The target is a rhodanese-like domain-containing protein from a Saprospiraceae bacterium, and the sequence shown may be one domain of it.

Target sequence: MIRVLKKNLIFSIILTATGVSAQYVKTASCADPAFDKKVDSYLSYTSPVINVKDAFNNKSNYIFLDAREFEEYKVSHIPGSRFIGYDDFSIHSVNDLSKESKIIVYCSIGYRSEKIATKLKKAGFKKVYNLYGSIFEWVNEGYEITDNSGKSSNRIHTYNKKWSQWVKNPAVEKTW

Starting design, a 67-residue minibinder: NIEERIESLKAEQLIVQIAYNRVAQILRRNPGANLSGLYRLHDYLAERYSDLSEEIAEARRIKRRLQ

Here is the predicted structure of the unmutated complex.
């Protein structure tokens, strides 16, 4: 018992004593282990993650921000999500949001959205999460996506042909 | 000046993006309302955003060639 408590205390002291800012840890996974490994390899955990199942089950509590290209967003997106982009992202596109808003940022798998979530956190947003596995995992779990008219869609833009391999839901048509 | 053109296009695109998102929000909050004019504005803003993206991409290609 004493050794277990000492190990936990030493671990905490070492993390803080090395001068490394506390980074977040991998607390989410994808259903497919190969895809999970791929997503994990792309993340630096500079923002906390939320898994797709928790995001879906609590979706009414979150504002979803889409950090893809507009041409990807136009094909389909998580229902009710706001397009904010990646390459030309401007913090002014979210000036109307409270710093206390509960926000999920997503992209295809989580790489682009991690960078945007980190920018939002640096700008003072308190409750920002990166969607782990992002819209690819959302679709692979069978969750609804919509087009710009708000209609249910079975199409997803996969960025390019290579990345299309990670959208594994057979009911979903892939485009790039 | 190509740099001034790029910044002007980006500023217009941000205004279009904010308007697009605001119209989308209004439409989501008012399901079943007769808002055909707002649906047409939404479509226009989406198309304008895409057009501006192409203009910015072209202007950036020109800038790279001048360097």
């Amino acid at each position: 018992m004493i050794r277990v408590l000492k190990k936990n205390l030493i671990f905490s002291i070492i993390l803080t004593a090395t001068g490394v800012s506390a980074q977040y840890v991998k607390t989410a996974s994808c259903a497919d282990p190969a895809f999970d490994k791929k997503v994990d390899s792309y993340l630096s955990y500079t923002s906390p993650v939320i898994n797709v199942k928790d995001a879906f089950n609590n979706k009414s509590n979150y504002i979803f921000l889409d950090a893809r290209e507009f041409e990807e967003y136009k094909v389909s997106h998580i229902p009710g999500s706001r397009f904010i982009g990646y390459d030309d992202f401007s913090i002014h596109s979210v000036n109307d949001l409270s710093k206390e808003s509960k926000i999920i940022v997503y992209c295809s798998i989580g790489y682009r959205s991690e960078k945007i979530a980190t920018k939002l956190k640096k700008a003072g947003f308190k409750k920002v999460y990166n969607l782990y596995g992002s819209i690819f995992e959302w679709v692979n779990e069978g969750y609804e996506i919509t087009d710009n008219s708000g209609k249910s869609s079975n199409r997803i833009h996969t960025y390019n042909k290579k990345w299309s391999q990670w959208v594994k839901n057979p009911a979903v048509e892939k485009t790039w | 000046n190509i740099e001034e053109r790029i910044e002007s296009l980006k500023a217009e695109q941000l205004i279009v993006q904010i308007a697009y998102n605001r119209v989308a929000q209004i439409l989501r909050r008012n399901p079943g309302a007769n808002l055909s004019g707002l649906y047409r504005l939404h479509d226009y803003l989406a198309e304008r955003y895409s057009d501006l993206s192409e203009e910015i991409a072209e202007a950036r290609r020109i800038k790279r060639r001048l360097q």

The site on the target combines helical residues (Phe70, Glu71, Tyr73, Lys74, His92 and Ser93) with loop residues (Pro79, Gly80, Arg82, Phe83, Ile84, Asp88, Ser90, Asn148 and Ser149). The binder meets it with two helices. All structures and binding outcomes here come from computational prediction, and none was measured. Each variant makes substitutions in the running best binder, initially the starting design, and is compared with it.

## Variant 1: R28H

Arg28, on the binder's first helix, rests against target Gly80. With histidine in its place, predicted binding is improved, and R28H is carried forward. His28 lies against the same glycine. A compact ring may suit this exposed backbone better than a long, charged chain, although the contacts alone do not explain the gain.

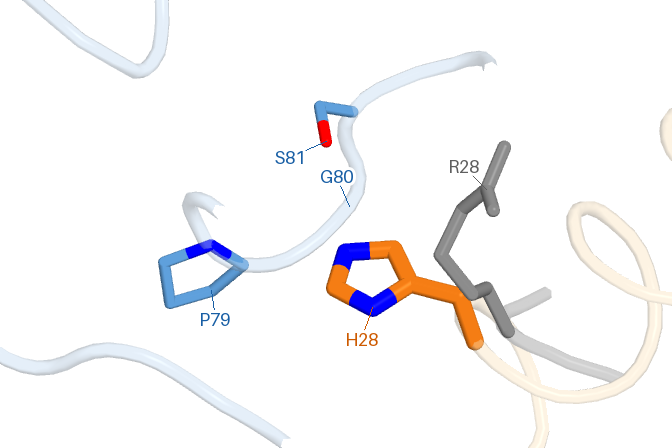
R28H near target Pro79, Gly80 and Ser81, with the old side chain in gray, the new one in orange and target residues in blue. Each close-up shows one of several predicted models, with close polar atoms joined by dashes; the text goes by what most predictions agree on, which may be fewer bonds.

## Variant 2: L14E

Leu14, on the first helix, packs against target Ser90, His92 and Ser93. Glutamate here leaves predicted binding greatly reduced, and the substitution is dropped. Glu14 hydrogen-bonds to Ser90 and still touches His92 but loses Ser93, while binder Gln17 gains a hydrogen bond to the backbone of target Ile84. These bonds apparently cannot repay the cost of replacing a nonpolar packing group with a charge.

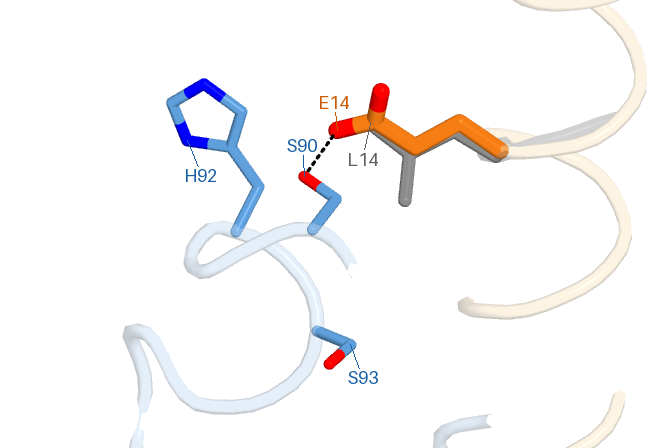
L14E with target Ser90, His92 and Ser93.

## Variant 3: N21T

Asn21 of the first helix leans on target Arg82 and hydrogen-bonds to the backbone of target Phe83. Predicted binding is reduced with threonine, so asparagine stays. Thr21 keeps the Arg82 contact but not the hydrogen bond, probably because its hydroxyl cannot reach as far as the amide.

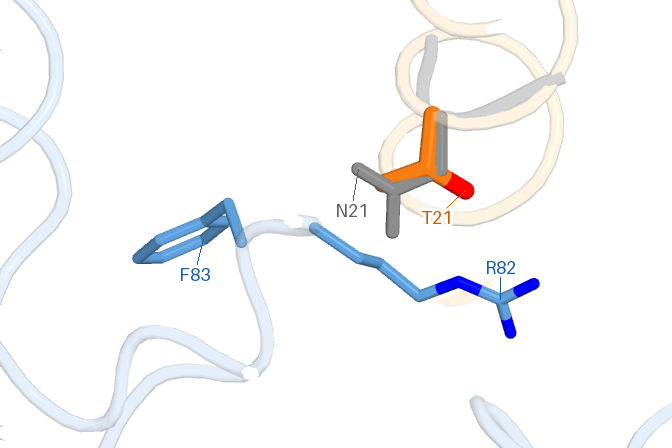
N21T with target Arg82 and Phe83.

## Variant 4: Y49V

On the binder's second helix, Tyr49 lies against target Phe70 and Phe83. Changing it to valine gives greatly reduced predicted binding, and the tyrosine is retained. Val49 reaches only Phe70. A large ring seems necessary to span both phenylalanines, and valine is also less favorable in a helix.

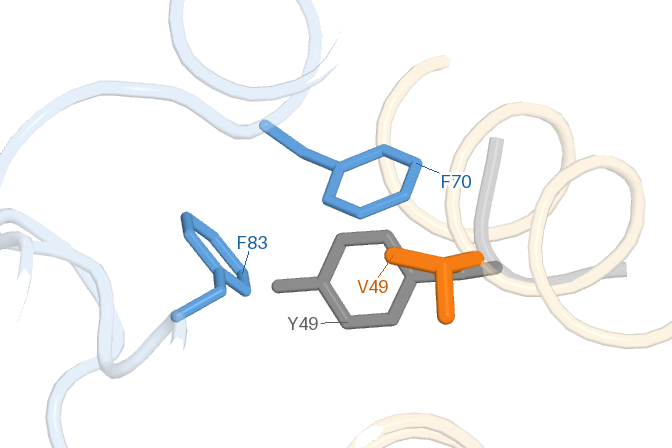
Y49V with target Phe70 and Phe83.

## Variant 5: Q13R/Y20F

Both substitutions fall on the first helix. Gln13 only grazes target Asp88, while Tyr20 packs against target Phe70 and Tyr73 and hydrogen-bonds to target Asn148. Predicted binding is improved, and the pair joins R28H in the running best.

Arg13 lies against Asp88 and forms a salt bridge with it, and binder Lys10 gains a salt bridge to the same aspartate. Phe20 preserves the aromatic packing without the bond to Asn148. Added positive charge beside an acidic residue is a plausible source of the gain, but neither substitution is tested alone.

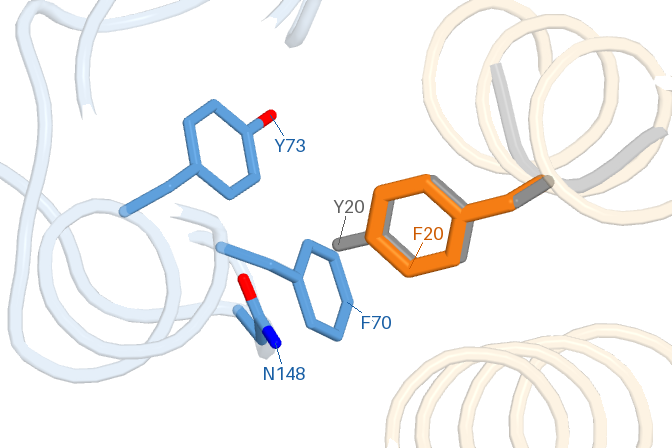
Y20F with target Phe70, Tyr73 and Asn148.

## Variant 6: L14K/R60W

In the running best, Leu14 contacts target Ser90 and His92, and Arg60 on the second helix forms a salt bridge with target Asp88. The double substitution shows reduced predicted binding and is set aside. Lys14 touches only Ser90, Trp60 has no stable contact with the target, and binder Arg13 stops packing against Asp88. Lost packing, lost charge pairing or both could be responsible.

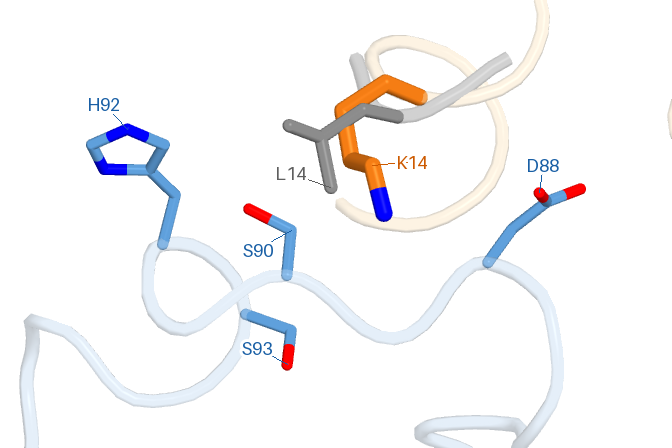
L14K with target Asp88, Ser90, His92 and Ser93.

## Variant 7: R60K

Here lysine alone replaces Arg60, the salt-bridge partner of target Asp88. Predicted binding is essentially unchanged, and the running best keeps arginine. Lys60 makes only marginal contact with Asp88. This particular bridge therefore appears dispensable, at least while the position stays positive and binder Lys10 and Arg13 are present.

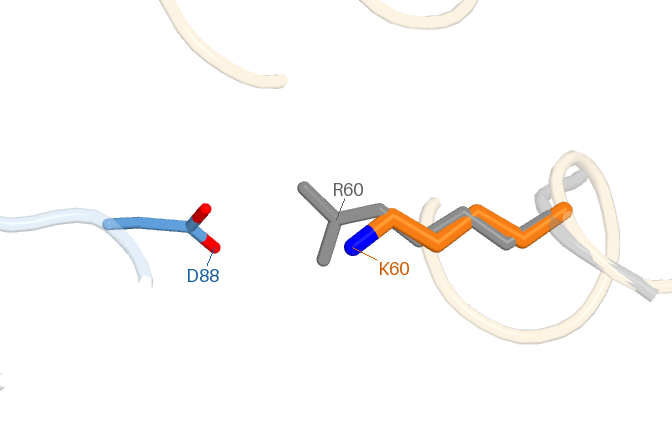
R60K with target Asp88.

## Variant 8: Q17K

Gln17, on the first helix, packs against target Phe83 and hydrogen-bonds to its backbone. With lysine, predicted binding is reduced, so the substitution is not kept. Lys17 touches Phe83 and target Ile84, and its hydrogen bond shifts to the Ile84 backbone. Binder Arg13 also loses its packing on target Asp88. A neutral amide, able to both donate and accept hydrogen bonds, may fit this backbone better than a charged amine.

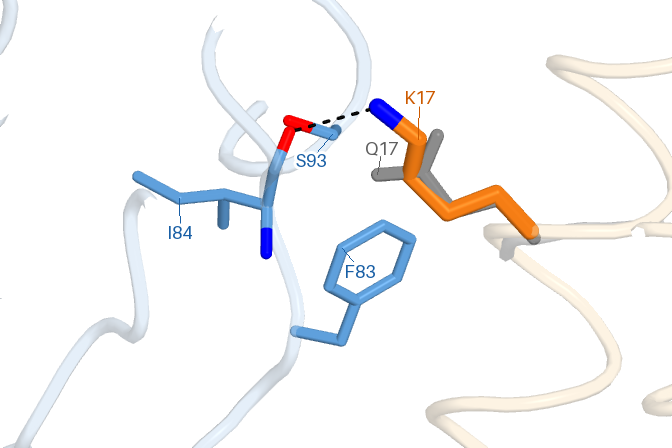
Q17K with target Phe83, Ile84 and Ser93.

## Variant 9: A46Q

Ala46 of the second helix sits against target Phe70. Glutamine leaves predicted binding about unchanged and is not adopted. Gln46 keeps the Phe70 contact and adds a hydrogen bond to target Asn148, and binder Lys10 now packs against target Asp88. However, binder Ser50 loses its hydrogen bond to target Lys74, so gains and losses may cancel.

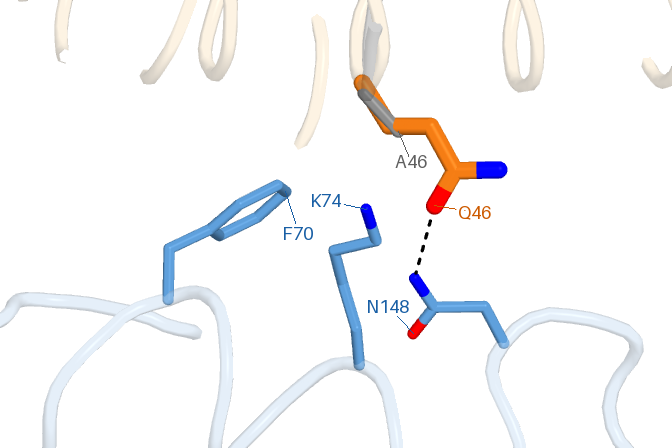
A46Q with target Phe70, Lys74 and Asn148.

## Variant 10: A46R/R60A

This variant alters both Ala46, which touches target Phe70, and Arg60, which pairs with target Asp88. Predicted binding is greatly reduced, and neither substitution is retained. Arg46 presses against target Phe70, Lys74 and Asn148, Ala60 makes no lasting target contact, and binder Ser50 loses its hydrogen bond to target Glu71. Since glutamine is tolerated at position 46, a positive charge beside Lys74 may matter more than added size. The charge removed at position 60 could also contribute.

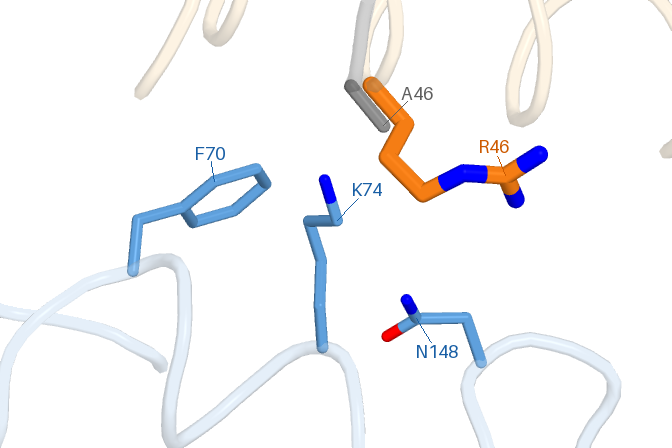
A46R with target Phe70, Lys74 and Asn148.

## Variant 11: Y39R

Tyr39, on the second helix, just brushes target Ser149. Predicted binding is effectively unchanged with arginine, and the running best stands. Arg39 is equally peripheral, although binder His42 loses its hydrogen bond to the backbone of target Asn148. Neither that bond nor the tyrosine appears critical.

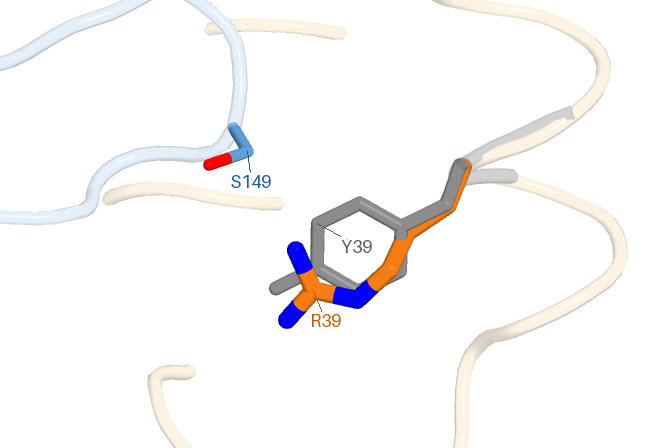
Y39R with target Ser149.

## Variant 12: R13H/L14N

Arg13 packs and forms a salt bridge with target Asp88, and its neighbor Leu14 covers target Ser90 and His92. Replacing both leaves predicted binding greatly reduced, and the variant is discarded.

His13 touches Asp88 without a salt bridge, and Asn14 hardly reaches Ser90 or His92. Binder Lys10 loses its bridge to Asp88 and binder Ser50 its bond to target Lys74, while binder Gln17 gains a bond to the backbone of target Ile84. Weaker charge pairing and poorer packing are both likely factors, but their shares cannot be separated.

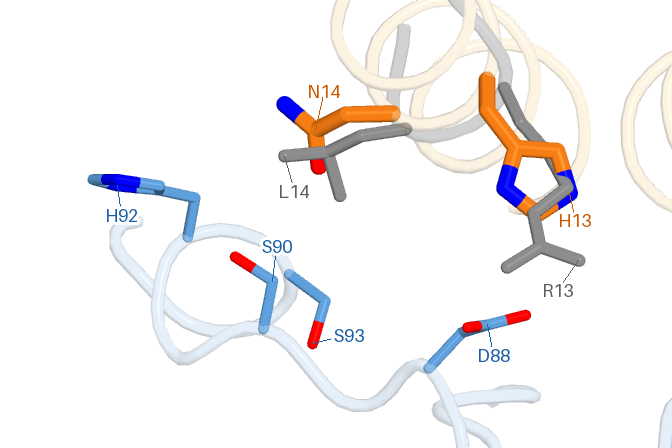
R13H/L14N with target Asp88, Ser90, His92 and Ser93.

## Variant 13: I18H

Ile18 of the first helix has only slight contact with target His92 and Ser93 in the running best. Histidine yields roughly unchanged predicted binding and is not carried forward. His18 hydrogen-bonds to the His92 backbone and packs against Ser93, which binder Leu14 now also touches. Binder Lys10 loses its salt bridge to target Asp88, possibly offsetting these additions.

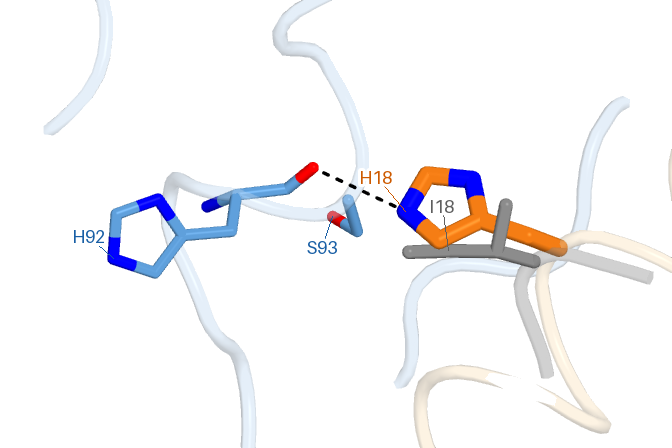
I18H with target His92 and Ser93.

## Variant 14: L14K/R60A

The substitutions remove Leu14 from target Ser90 and His92, and Arg60 from its salt bridge with target Asp88. Predicted binding is reduced, so the running best remains. Lys14 retains only Ser90, and Ala60 has no consistent target contact. Asp88 also loses its bridge with binder Lys10 and its packing with binder Arg13. The resemblance to variant 6 is consistent with a cost from L14K, but both variants also remove the charge at position 60.

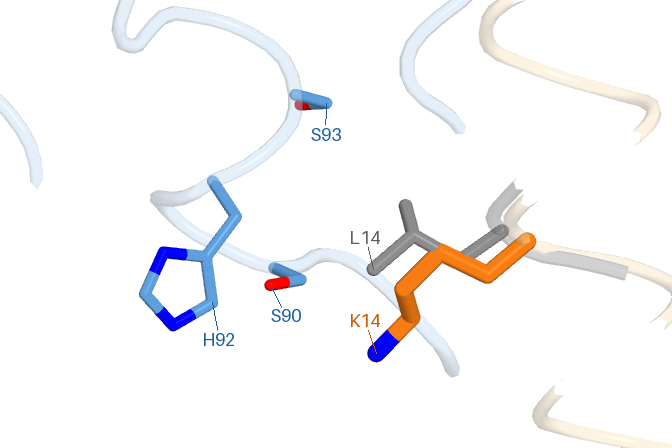
L14K with target Ser90, His92 and Ser93.

## Variant 15: N21M

Methionine replaces Asn21, which contacts target Arg82 and bonds to the backbone of target Phe83. The result is reduced predicted binding, and asparagine is kept. Met21 packs against both residues but lacks the hydrogen bond, and binder His42 loses its bond to the backbone of target Asn148. As with threonine, the missing bond to Phe83 is the likely cause, and extra nonpolar contact does not compensate.

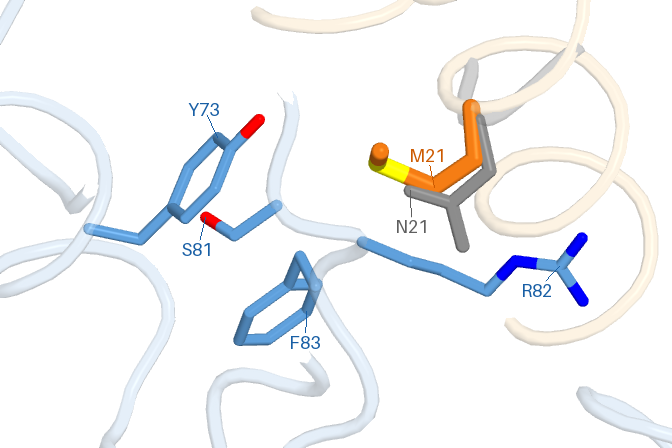
N21M with target Tyr73, Ser81, Arg82 and Phe83.

## Variant 16: F20V/N21F

Phe20 lies against target Phe70 and Tyr73, while Asn21 touches target Arg82 and bonds to the backbone of target Phe83. With both replaced, predicted binding is reduced, and the pair is not adopted. Val20 reaches only Phe70, and Phe21 only Arg82. The lost hydrogen bond fits the other results at position 21, so the cost of the smaller side chain at position 20 remains uncertain.

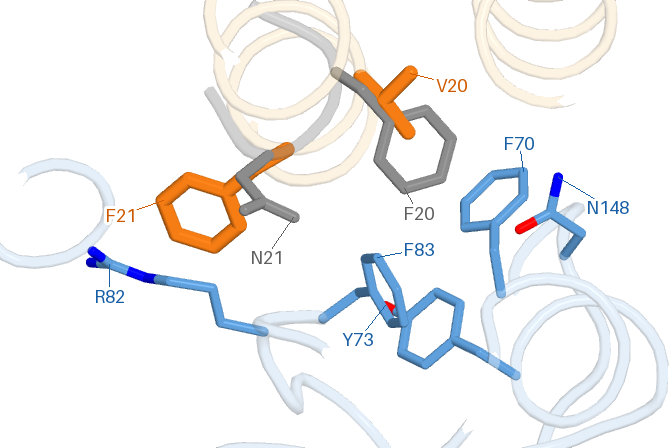
F20V/N21F with target Phe70, Tyr73, Arg82, Phe83 and Asn148.

## The final design

The best design overall is variant 5, which carries Q13R/Y20F/R28H. Its predicted binding is greatly improved over the starting design, and its interface is modelled with confidence.

Final sequence: NIEERIESLKAERLIVQIAFNRVAQILHRNPGANLSGLYRLHDYLAERYSDLSEEIAEARRIKRRLQ

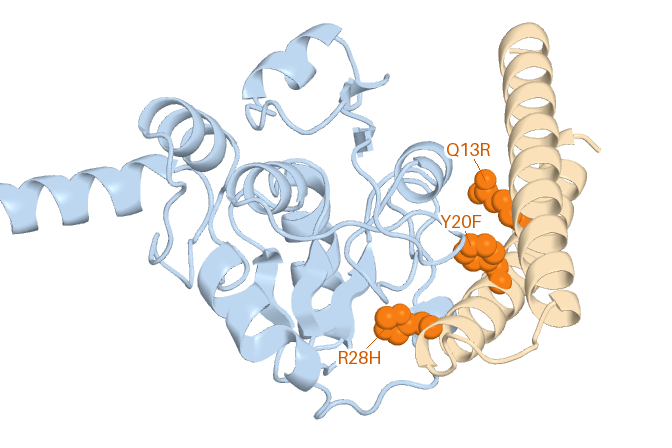
The final complex, with the target in pale blue, the binder in pale orange and side chains that differ from the start as orange spheres.

## What the target wants from a binder

The predictions favor aromatic side chains against the target's aromatic patch: binder Tyr49 across Phe70 and Phe83, and, on less direct evidence, binder Phe20 against Phe70 and Tyr73. They favor neutral amides at binder positions 17 and 21 for bonding to the target's Phe83 backbone, and leucine at 14 against target Ser90 and His92. Histidine is preferred to arginine at binder position 28, beside target Pro79 and Gly80.

Positive charge around target Asp88, supplied by binder Lys10, Arg13 and Arg60, also appears favorable, with lysine serving about as well at 60. Binder Ala46 sits on target Phe70, and binder Ser50 bonds to target Glu71 and Lys74. Binder positions 18, 39 and 46 accept histidine, arginine and glutamine, respectively, without a clear predicted gain.

The predictions argue against charged or polar residues at binder position 14, lysine at 17, losing the amide at 21 and shrinking the ring at 49. Arginine at 46 and uncharged residues at 60 are also suspect, though they are tested only in combinations.